# Mutating a nanobody against a DUF433 domain-containing protein

The target is a DUF433 domain-containing protein from Chloroflexota: MLKQFKPSDLVVEVVNGEPYKYYPLGEHVVMAPGVCGGRPTFKYTRLEVEIVLVDLKAGYSIDDVIVDFQRSNLTKEAVQEAIDLAQEAFLTSSKSALPAAV

The starting nanobody, numbered sequentially rather than by an antibody scheme: QVQLVETGGGLVQPGGSLRLSCAASGFTFSDYNMGWARQVPGKGLEWVSYISIKGRTRYQDSVKGRFTISRDNAKSTVYLQMNSLKPEDTAVYYCATDPFSDGVGSDDVSWGQGTQVTVSS

In silico complex, binder last:
């Protein structure tokens, strides 16, 4: 389970004269209210983490994914962060799957 | 000035088929990934399908196996073949260039006017 954000965790930046508001999951991955329903996206984009993870599951290499999303400035570091976040979420959630007396 | 014009929407019964077309102009079409998104009331804009400049295709799980995206670079047109339509596919469908690149008011993403698809018995 990822961190539960508080309203005070909201970051506001000005990008090209426009406010950009988000809750950071990491350096590259954010949850920005009003962008893709607030689902995890790569910072400054509408590229949902889900799309990249689906591509990797389908057997595309990280390099293939970066080429396809070059206009979103997707980097290897950003993709690796998305993978790390998914792994952490799974491992954290799995701790609560066992009965309390295990 | 980028222009995207969607056509092919309409009313269809469940199980039916429609083919959407998106005619593009004002840019070098073959240099851009293309995609379809749909606006479902209460759920916001959701991606449907995406085709890269190399021809790689992606589909949202709810449409995989039923929808097929394709592109014809000679005609500057992207298509969405929709088969086995369900009432939950009812939406306004939008075509876009690189629908994922702009989360901060960038000019890199352009949307068409949309075409209504209604699936109802």
């Amino acid at each position: 389970m990822l961190k539960q954000f508080k309203p005070s965790d909201l970051v506001v930046e000005v990008v090209n004269g426009e406010p950009y508001k988000y809750y950071p999951l990491g350096e590259h991955v954010v949850m920005a209210p009003g962008v893709c329903g607030g689902r995890p996206t790569f910072k400054y984009t509408r590229l949902e983490v889900e799309i990249v993870l689906v591509d990797l599951k389908a057997g595309y290499s990280i390099d293939d994914v970066i080429v396809d999303f070059q206009r979103s400035n997707l980097t290897k570091e950003a993709v690796q962060e998305a993978i790390d976040l998914a792994q952490e979420a799974f491992l954290t959630s799995s701790k609560s799957a066992l009965p309390a007396a295990v | 000035q980028v222009q995207l014009v969607e056509t092919g929407g309409g009313l269809v019964q469940p199980g039916g088929s429609l083919r959407l077309s998106c005619a593009a102009s004002g840019f070098t079409f073959s240099d851009y990934n293309m995609g379809w998104a749909r606006q479902v009331p209460g759920k916001g804009l959701e991606w449907v399908s995406y085709i890269s400049i190399k021809g790689r295709t992606r589909y949202q799980d709810s449409v995989k196996g039923r929808f097929t995206i394709s592109r014809d670079n000679a005609k500057s047109t992207v298509y969405l073949q929709m088969n086995s339509l369900k009432p939950e596919d009812t939406a306004v469908y939008y075509c876009a260039t690189d629908p994922f690149s702009d989360g901060v008011g960038s000019d890199d993403v352009s949307w068409g006017q949309g075409t209504q698809v209604t699936v109802s018995s």

All structures and binding outcomes here are computed predictions, and none comes from an assay.

## Asp102 to Asn and Asp107 to Glu

Do these CDR3 mutations raise binding? They don't; predicted binding is about flat, and the starting design remains the incumbent.

Residue 102 only grazes target Tyr44, Thr45 and Arg46, charged or not, and neither acid at 107 holds a contact. Binder Ser52 gains packing against target Asp68, to no evident benefit.

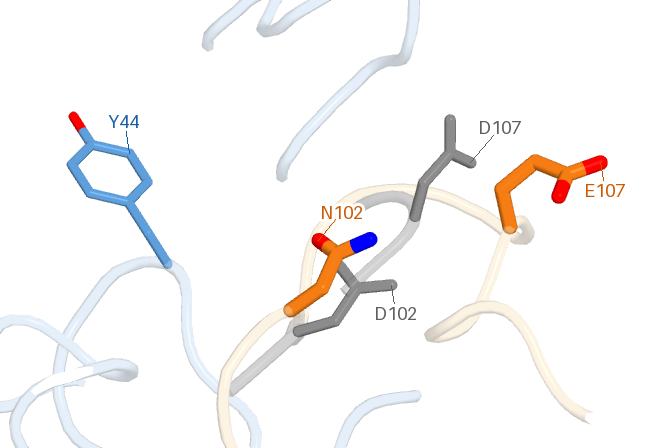
Asp102 to Asn and Asp107 to Glu with target Tyr44, showing old side chains gray, new ones orange and target residues blue. The close-ups each come from a single predicted structure, whose polar contacts are dashed; the text follows the consensus of the predictions, so the two can differ.

## Ser101 to Asp

Claim: Ser101 to Asp beats the incumbent. Agree or disagree? Disagree; it is predicted to bind worse.

This CDR3 serine rests against target Arg71, so an acid might seem a natural partner. Yet the mutant cannot be placed reliably on the target, leaving no contacts to explain the loss.

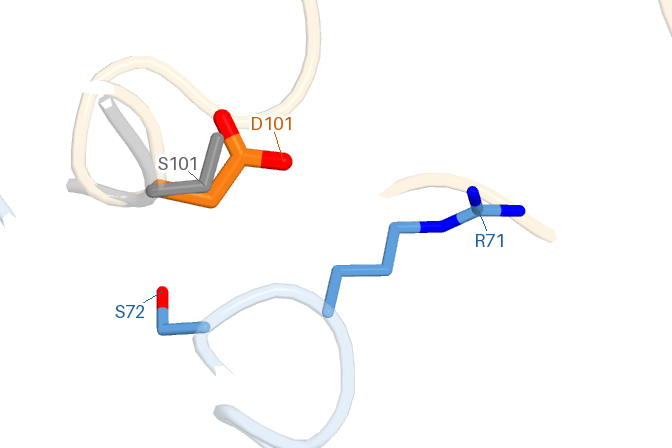
Ser101 to Asp, with target Arg71 and Ser72.

## Arg56 to Tyr and Ser101 to Phe

Is this double mutant likely to gain or lose affinity? It is expected to lose affinity.

In CDR2, Arg56 lies against target Tyr60 and forms a salt bridge with target Asp68, a bridge tyrosine cannot make. Phenylalanine at 101 adds bulk beside target Arg71. No dependable pose emerges, and either mutation could be responsible.

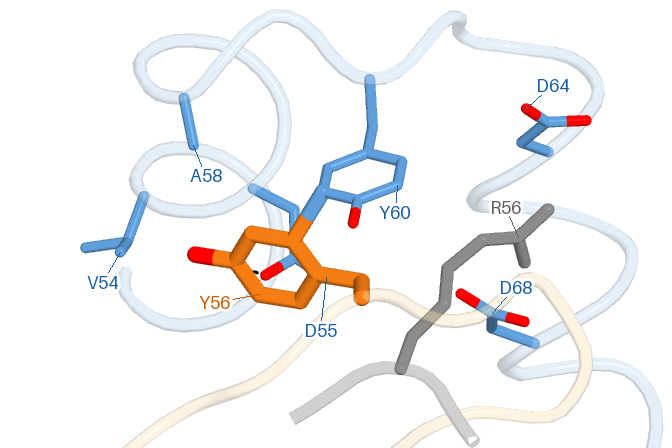
Arg56 to Tyr, with target Asp55, Tyr60 and Asp68.

## Ser52 to Leu and Lys54 to Leu

Is this CDR2 pair worth pursuing? Yes, it is predicted to bind better and becomes the incumbent.

Ser52 and Lys54 only brush the target. Leu52 packs against target Asp68 and Phe69, while Leu54 covers target Asp64, Val67 and Asp68, with a backbone hydrogen bond to Asp68. The leucines plausibly bury more of this helical surface, where even acidic residues offer carbon atoms to pack against.

The pose shifts too: binder Ile53 gains a backbone hydrogen bond to target Asp68, binder Tyr32 bonds to target Arg71, and binder Trp47 and Tyr50 lose contacts.

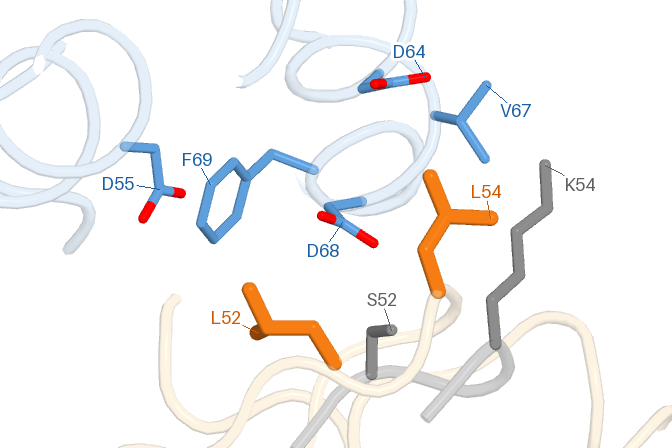
Ser52 to Leu and Lys54 to Leu, with target Asp64, Val67, Asp68 and Phe69.

## Leu52 to Gly

Does Leu52 to Gly make a better binder? No, the prediction is a far worse one.

Glycine removes the side chain lying against target Asp68 and Phe69, and no convincing pose remains. Lost packing is a likely cause, perhaps compounded by a looser CDR2 backbone.

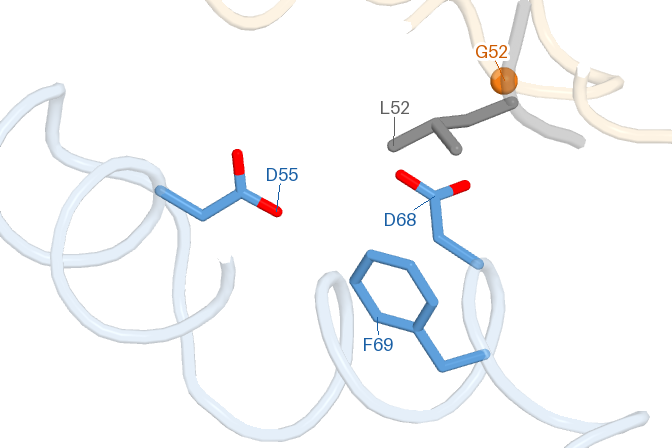
Leu52 to Gly, with target Asp55, Asp68 and Phe69.

## Tyr50 to Arg

What does Tyr50 to Arg do to affinity? It reduces predicted affinity.

This CDR2 tyrosine now only skims target Ile51, and arginine finds no lasting partner. So small a contact change explains little, though a charge may sit poorly beside the nonpolar isoleucine.

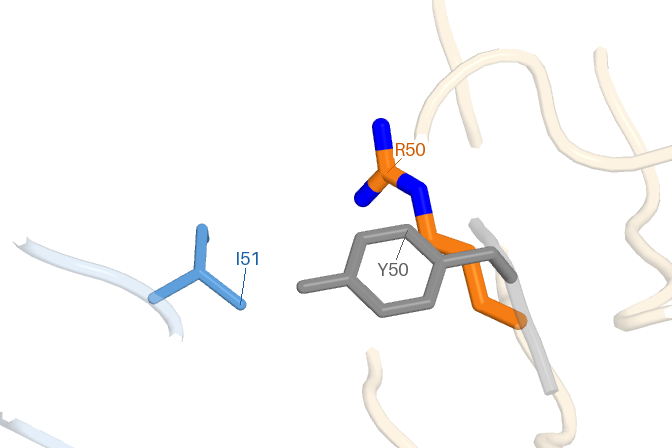
Tyr50 to Arg, with target Ile51.

## Ile53 to Lys and Val104 to Phe

Do these mutations raise binding? They don't; together they lower predicted binding.

Like Ile53, Lys53 touches target Val67 and Asp68, but it trades the backbone hydrogen bond to Asp68 for bonds to target Gln70 and the Val67 backbone. In CDR3, Phe104 keeps target Tyr20 and Tyr44 and swaps Val15 for Thr45. Binder Asp98 gains a salt bridge to target Arg71, while binder Leu54 and Arg56 lose some packing. A disturbed CDR2 fit may outweigh the new bonds, but neither mutation is tested alone.

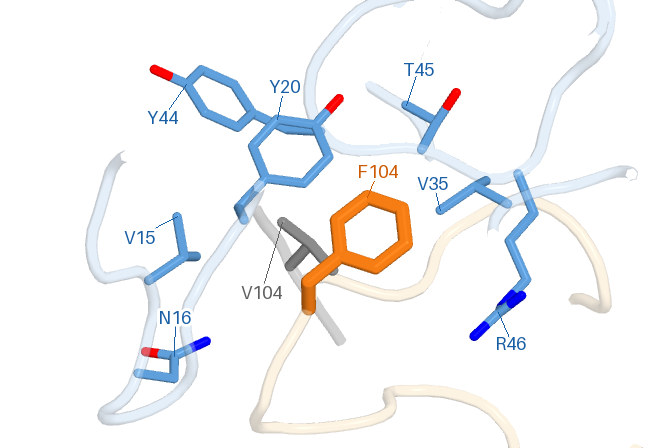
Val104 to Phe, with target Val15, Tyr20, Tyr44 and Thr45.

## Arg56 to Phe and Asp102 to Asn

Claim: this pair improves on the incumbent. Agree or disagree? Agree; modelled binding is better, and both mutations are carried forward.

Phe56 gives up arginine's salt bridge, now with target Asp55, but still packs against Asp55 and Tyr60, suggesting that this patch needs no positive charge. Residue 102 goes from packing against target Arg46 to a backbone hydrogen bond with it, and binder Gly103 bonds backbone to backbone with target Tyr44.

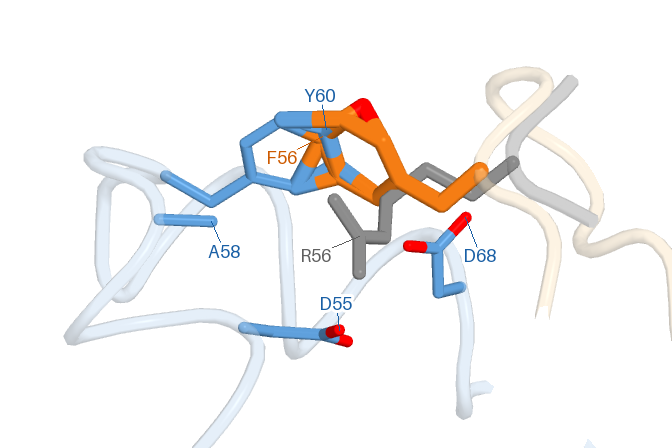
Arg56 to Phe, with target Asp55, Ala58 and Tyr60.

## Pro99 to Leu

Should Pro99 to Leu gain or lose affinity? It is predicted to gain, and becomes the incumbent.

Pro99 scarcely reaches target Arg46, and Leu99 has no steady contact, so the effect is probably indirect. Removing proline's backbone constraint may let CDR3 and the interface resettle; binder Phe56 does gain packing against target Val54.

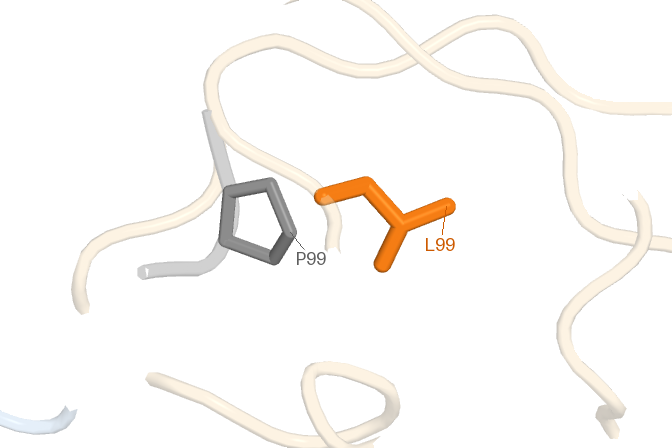
Pro99 to Leu, with the old binder laid onto the new pose and no target residue close enough to draw.

## Ser101 to Leu and Asp108 to Leu

Is this CDR3 pair worth pursuing? No, predicted binding is far worse.

Neither original residue holds onto the target, and the mutant has no trustworthy pose, so contacts cannot explain the drop. Two added nonpolar side chains might reshape the loop.

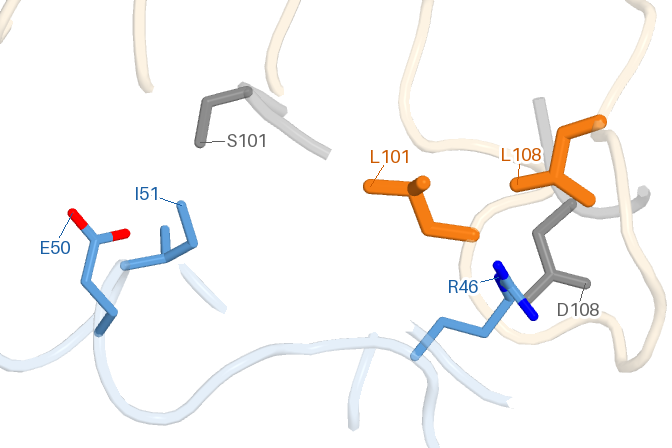
Ser101 to Leu and Asp108 to Leu, laid onto the earlier design's pose, with target Arg46, Glu50 and Ile51.

## Leu52 to Gly, alongside Phe56, Leu99 and Asn102

Does Leu52 to Gly make a better binder in this background? No, it is computed to make a far worse one.

Without leucine against target Asp68 and Phe69, the binder again has no reliable placement. The intervening gains apparently cannot replace this side chain.

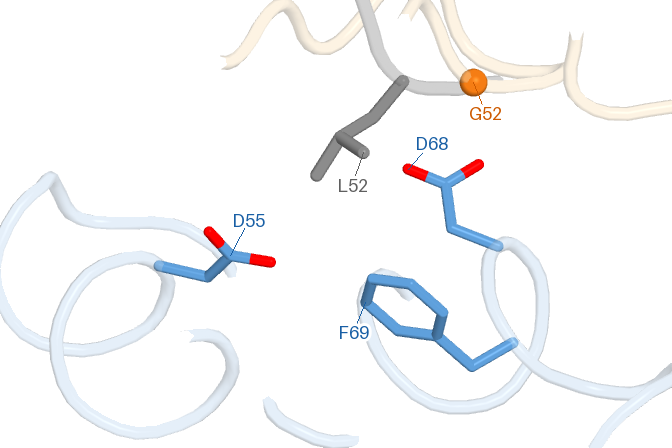
Leu52 to Gly in the later background, with target Asp55, Asp68 and Phe69.

## Asp98 to Tyr

What does Asp98 to Tyr do to affinity? It sharply reduces predicted affinity.

This CDR3 aspartate forms a salt bridge with target Arg71. With tyrosine the pose becomes uncertain, perhaps because the charge is gone or because the ring does not fit.

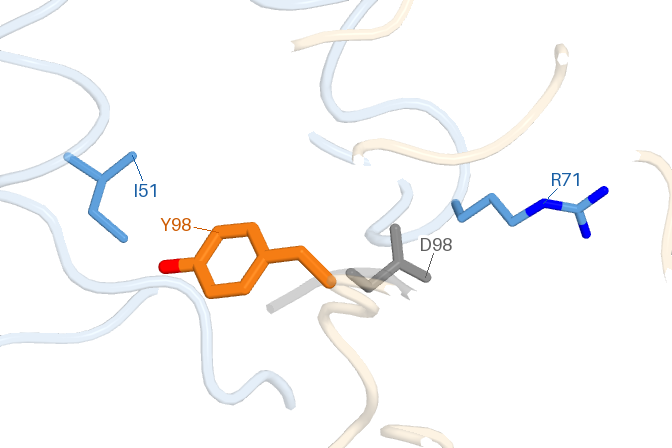
Asp98 to Tyr, with target Ile51 and Arg71.

## Tyr32 to Trp

Does this CDR1 mutation raise binding? It doesn't; modelled binding is roughly flat, and tyrosine stays.

Tryptophan loses the hydrogen bond to target Arg71 but still lies against it, suggesting that aromatic packing matters more than that bond.

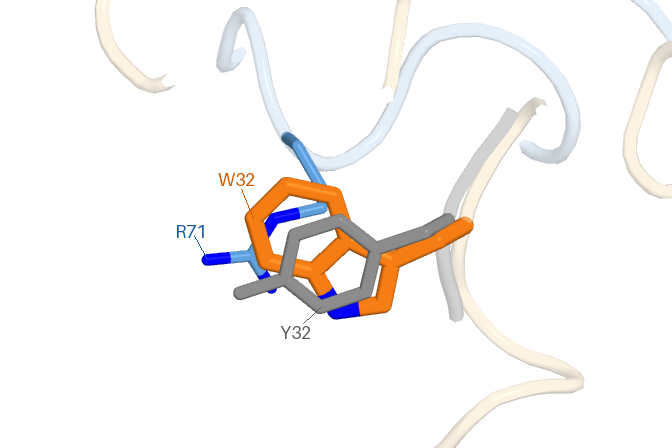
Tyr32 to Trp, with target Arg71.

## Ser101 to Asp, alongside Leu99 and Asn102

Claim: Ser101 to Asp beats the present incumbent. Agree or disagree? Disagree; predicted binding is about equal, so serine stays.

Ser101 has no lasting contact here, whereas aspartate forms a salt bridge with target Arg71. The cost of stripping water from the charges may cancel the benefit. The same mutation hurt earlier, so its effect depends on the background.

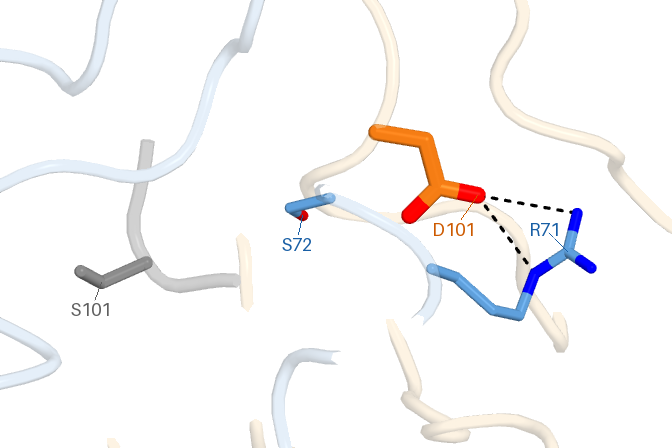
Ser101 to Asp, with target Arg71 and Ser72 and the old binder laid onto the new pose.

## Asn102 to Asp

Is this reversion likely to gain or lose affinity? Likely neither; predicted affinity holds, and Asn102 is kept.

Asparagine now only grazes target Arg46, and aspartate only grazes target Arg39 and Glu48. This indifference suggests that Phe56 supplied the earlier paired gain.

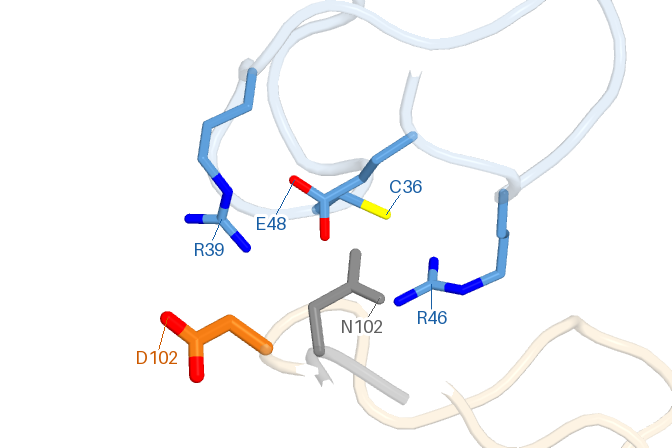
Asn102 to Asp, with target Arg39, Arg46 and Glu48.

## Ser106 to Gly

Is Ser106 to Gly worth pursuing? Yes, it is expected to bind better and becomes the incumbent.

Either residue merely brushes target Arg46. However, neighbouring binder Asp107 now packs against target Thr45 and hydrogen-bonds to target Ser72 and the Arg46 backbone, while binder Asp98 loses its salt bridge to target Arg71. Glycine may allow a CDR3 turn that brings Asp107 into reach.

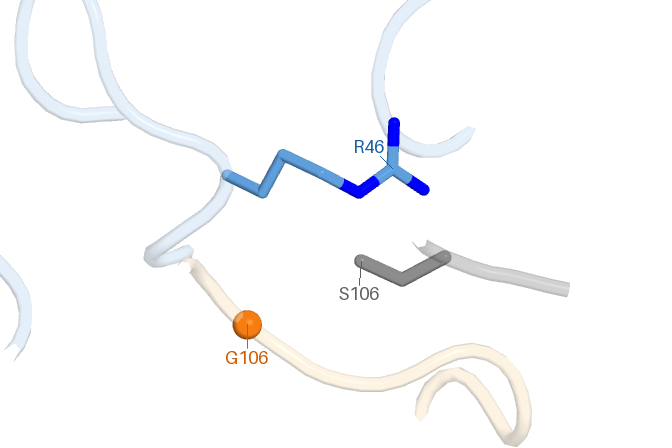
Ser106 to Gly, with target Arg46 and the old binder laid onto the new pose.

## Asn102 to Pro and Gly106 to Asp

Does this pair make a better binder? No, the modelled binder is far worse.

Neither position touches the target much, before or after. Binder Asp107 loses target Thr45 and its bond to the Arg46 backbone, and binder Leu52 loses target Asp55, although the Asp98 salt bridge returns. Both mutations restrict the backbone, so either could undo the favorable loop shape.

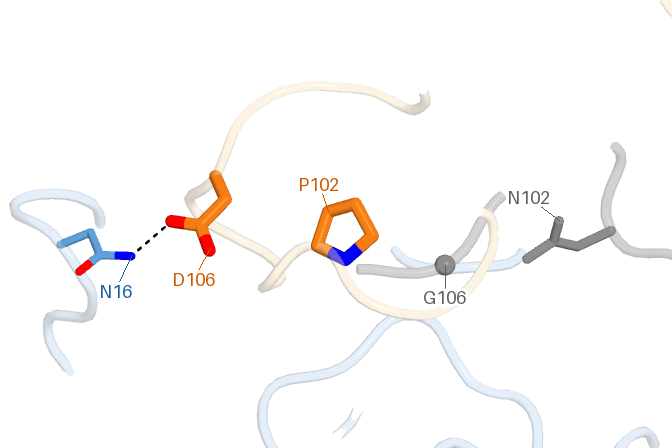
Asn102 to Pro and Gly106 to Asp, with target Asn16 and the old binder laid onto the new pose.

## Ser101 to Thr

What does Ser101 to Thr do to affinity? It leaves predicted affinity about the same, and the incumbent stands.

Serine skims target Glu50 and Ile51. Threonine, one methyl larger, packs against Ile51, apparently too small an addition to matter.

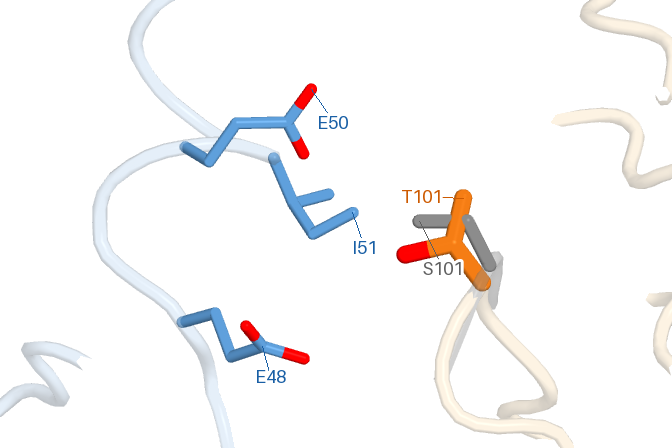
Ser101 to Thr, with target Glu48, Glu50 and Ile51.

## Phe100 to Ile and Val104 to Asp

Do these CDR3 mutations raise binding? They don't; computed binding falls.

Phe100 sits against target Leu47, Ile51 and Phe69, and the smaller isoleucine misses Leu47. Residue 104 goes from grazing target Arg46 to resting on target Cys36, and binder Leu52 loses target Asp55. Poorer coverage of the nonpolar patch is a plausible cause, but the two mutations cannot be separated.

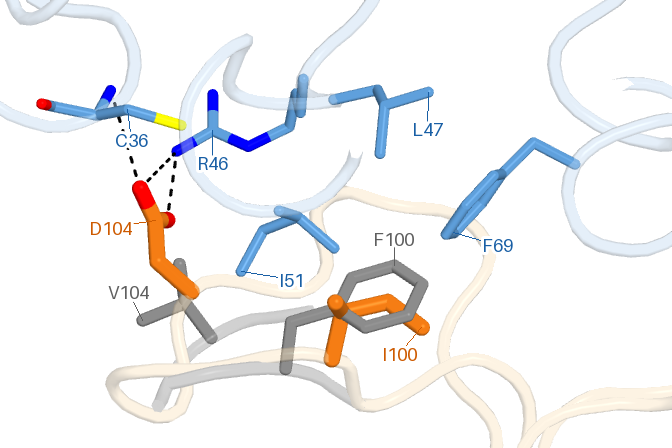
Phe100 to Ile and Val104 to Asp, with target Cys36, Leu47, Ile51 and Phe69.

## Ser52 to Leu, Lys54 to Leu, Arg56 to Phe, Pro99 to Leu, Asp102 to Asn and Ser106 to Gly

The best design carries these mutations and is predicted to bind far better than the start, with a confidently modelled interface: QVQLVETGGGLVQPGGSLRLSCAASGFTFSDYNMGWARQVPGKGLEWVSYILILGFTRYQDSVKGRFTISRDNAKSTVYLQMNSLKPEDTAVYYCATDLFSNGVGGDDVSWGQGTQVTVSS

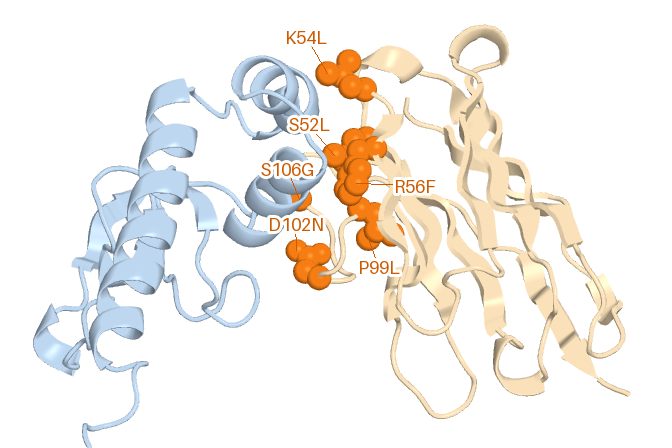
The final complex, with the target pale blue, the binder pale orange and the mutated side chains as orange spheres.

The predictions favor a nonpolar CDR2: Leu52, Ile53 and Leu54 around target Asp68, and Phe56 against target Val54, Ala58 and Tyr60. They also favor aromatic rings at binder position 100, over target Leu47, Ile51 and Phe69, and at 32, against target Arg71. In CDR3, Leu99 and Gly106 seem to help through loop shape, with binder Asp107 bonding to target Arg46 and Ser72 and binder Asp108 pairing with target Arg71.

The predictions argue against glycine at binder position 52, arginine at 50 and tyrosine at 98. Bulky residues at 101, proline at 102 and aspartate at 106 are also suspect, though each appears only in double mutants.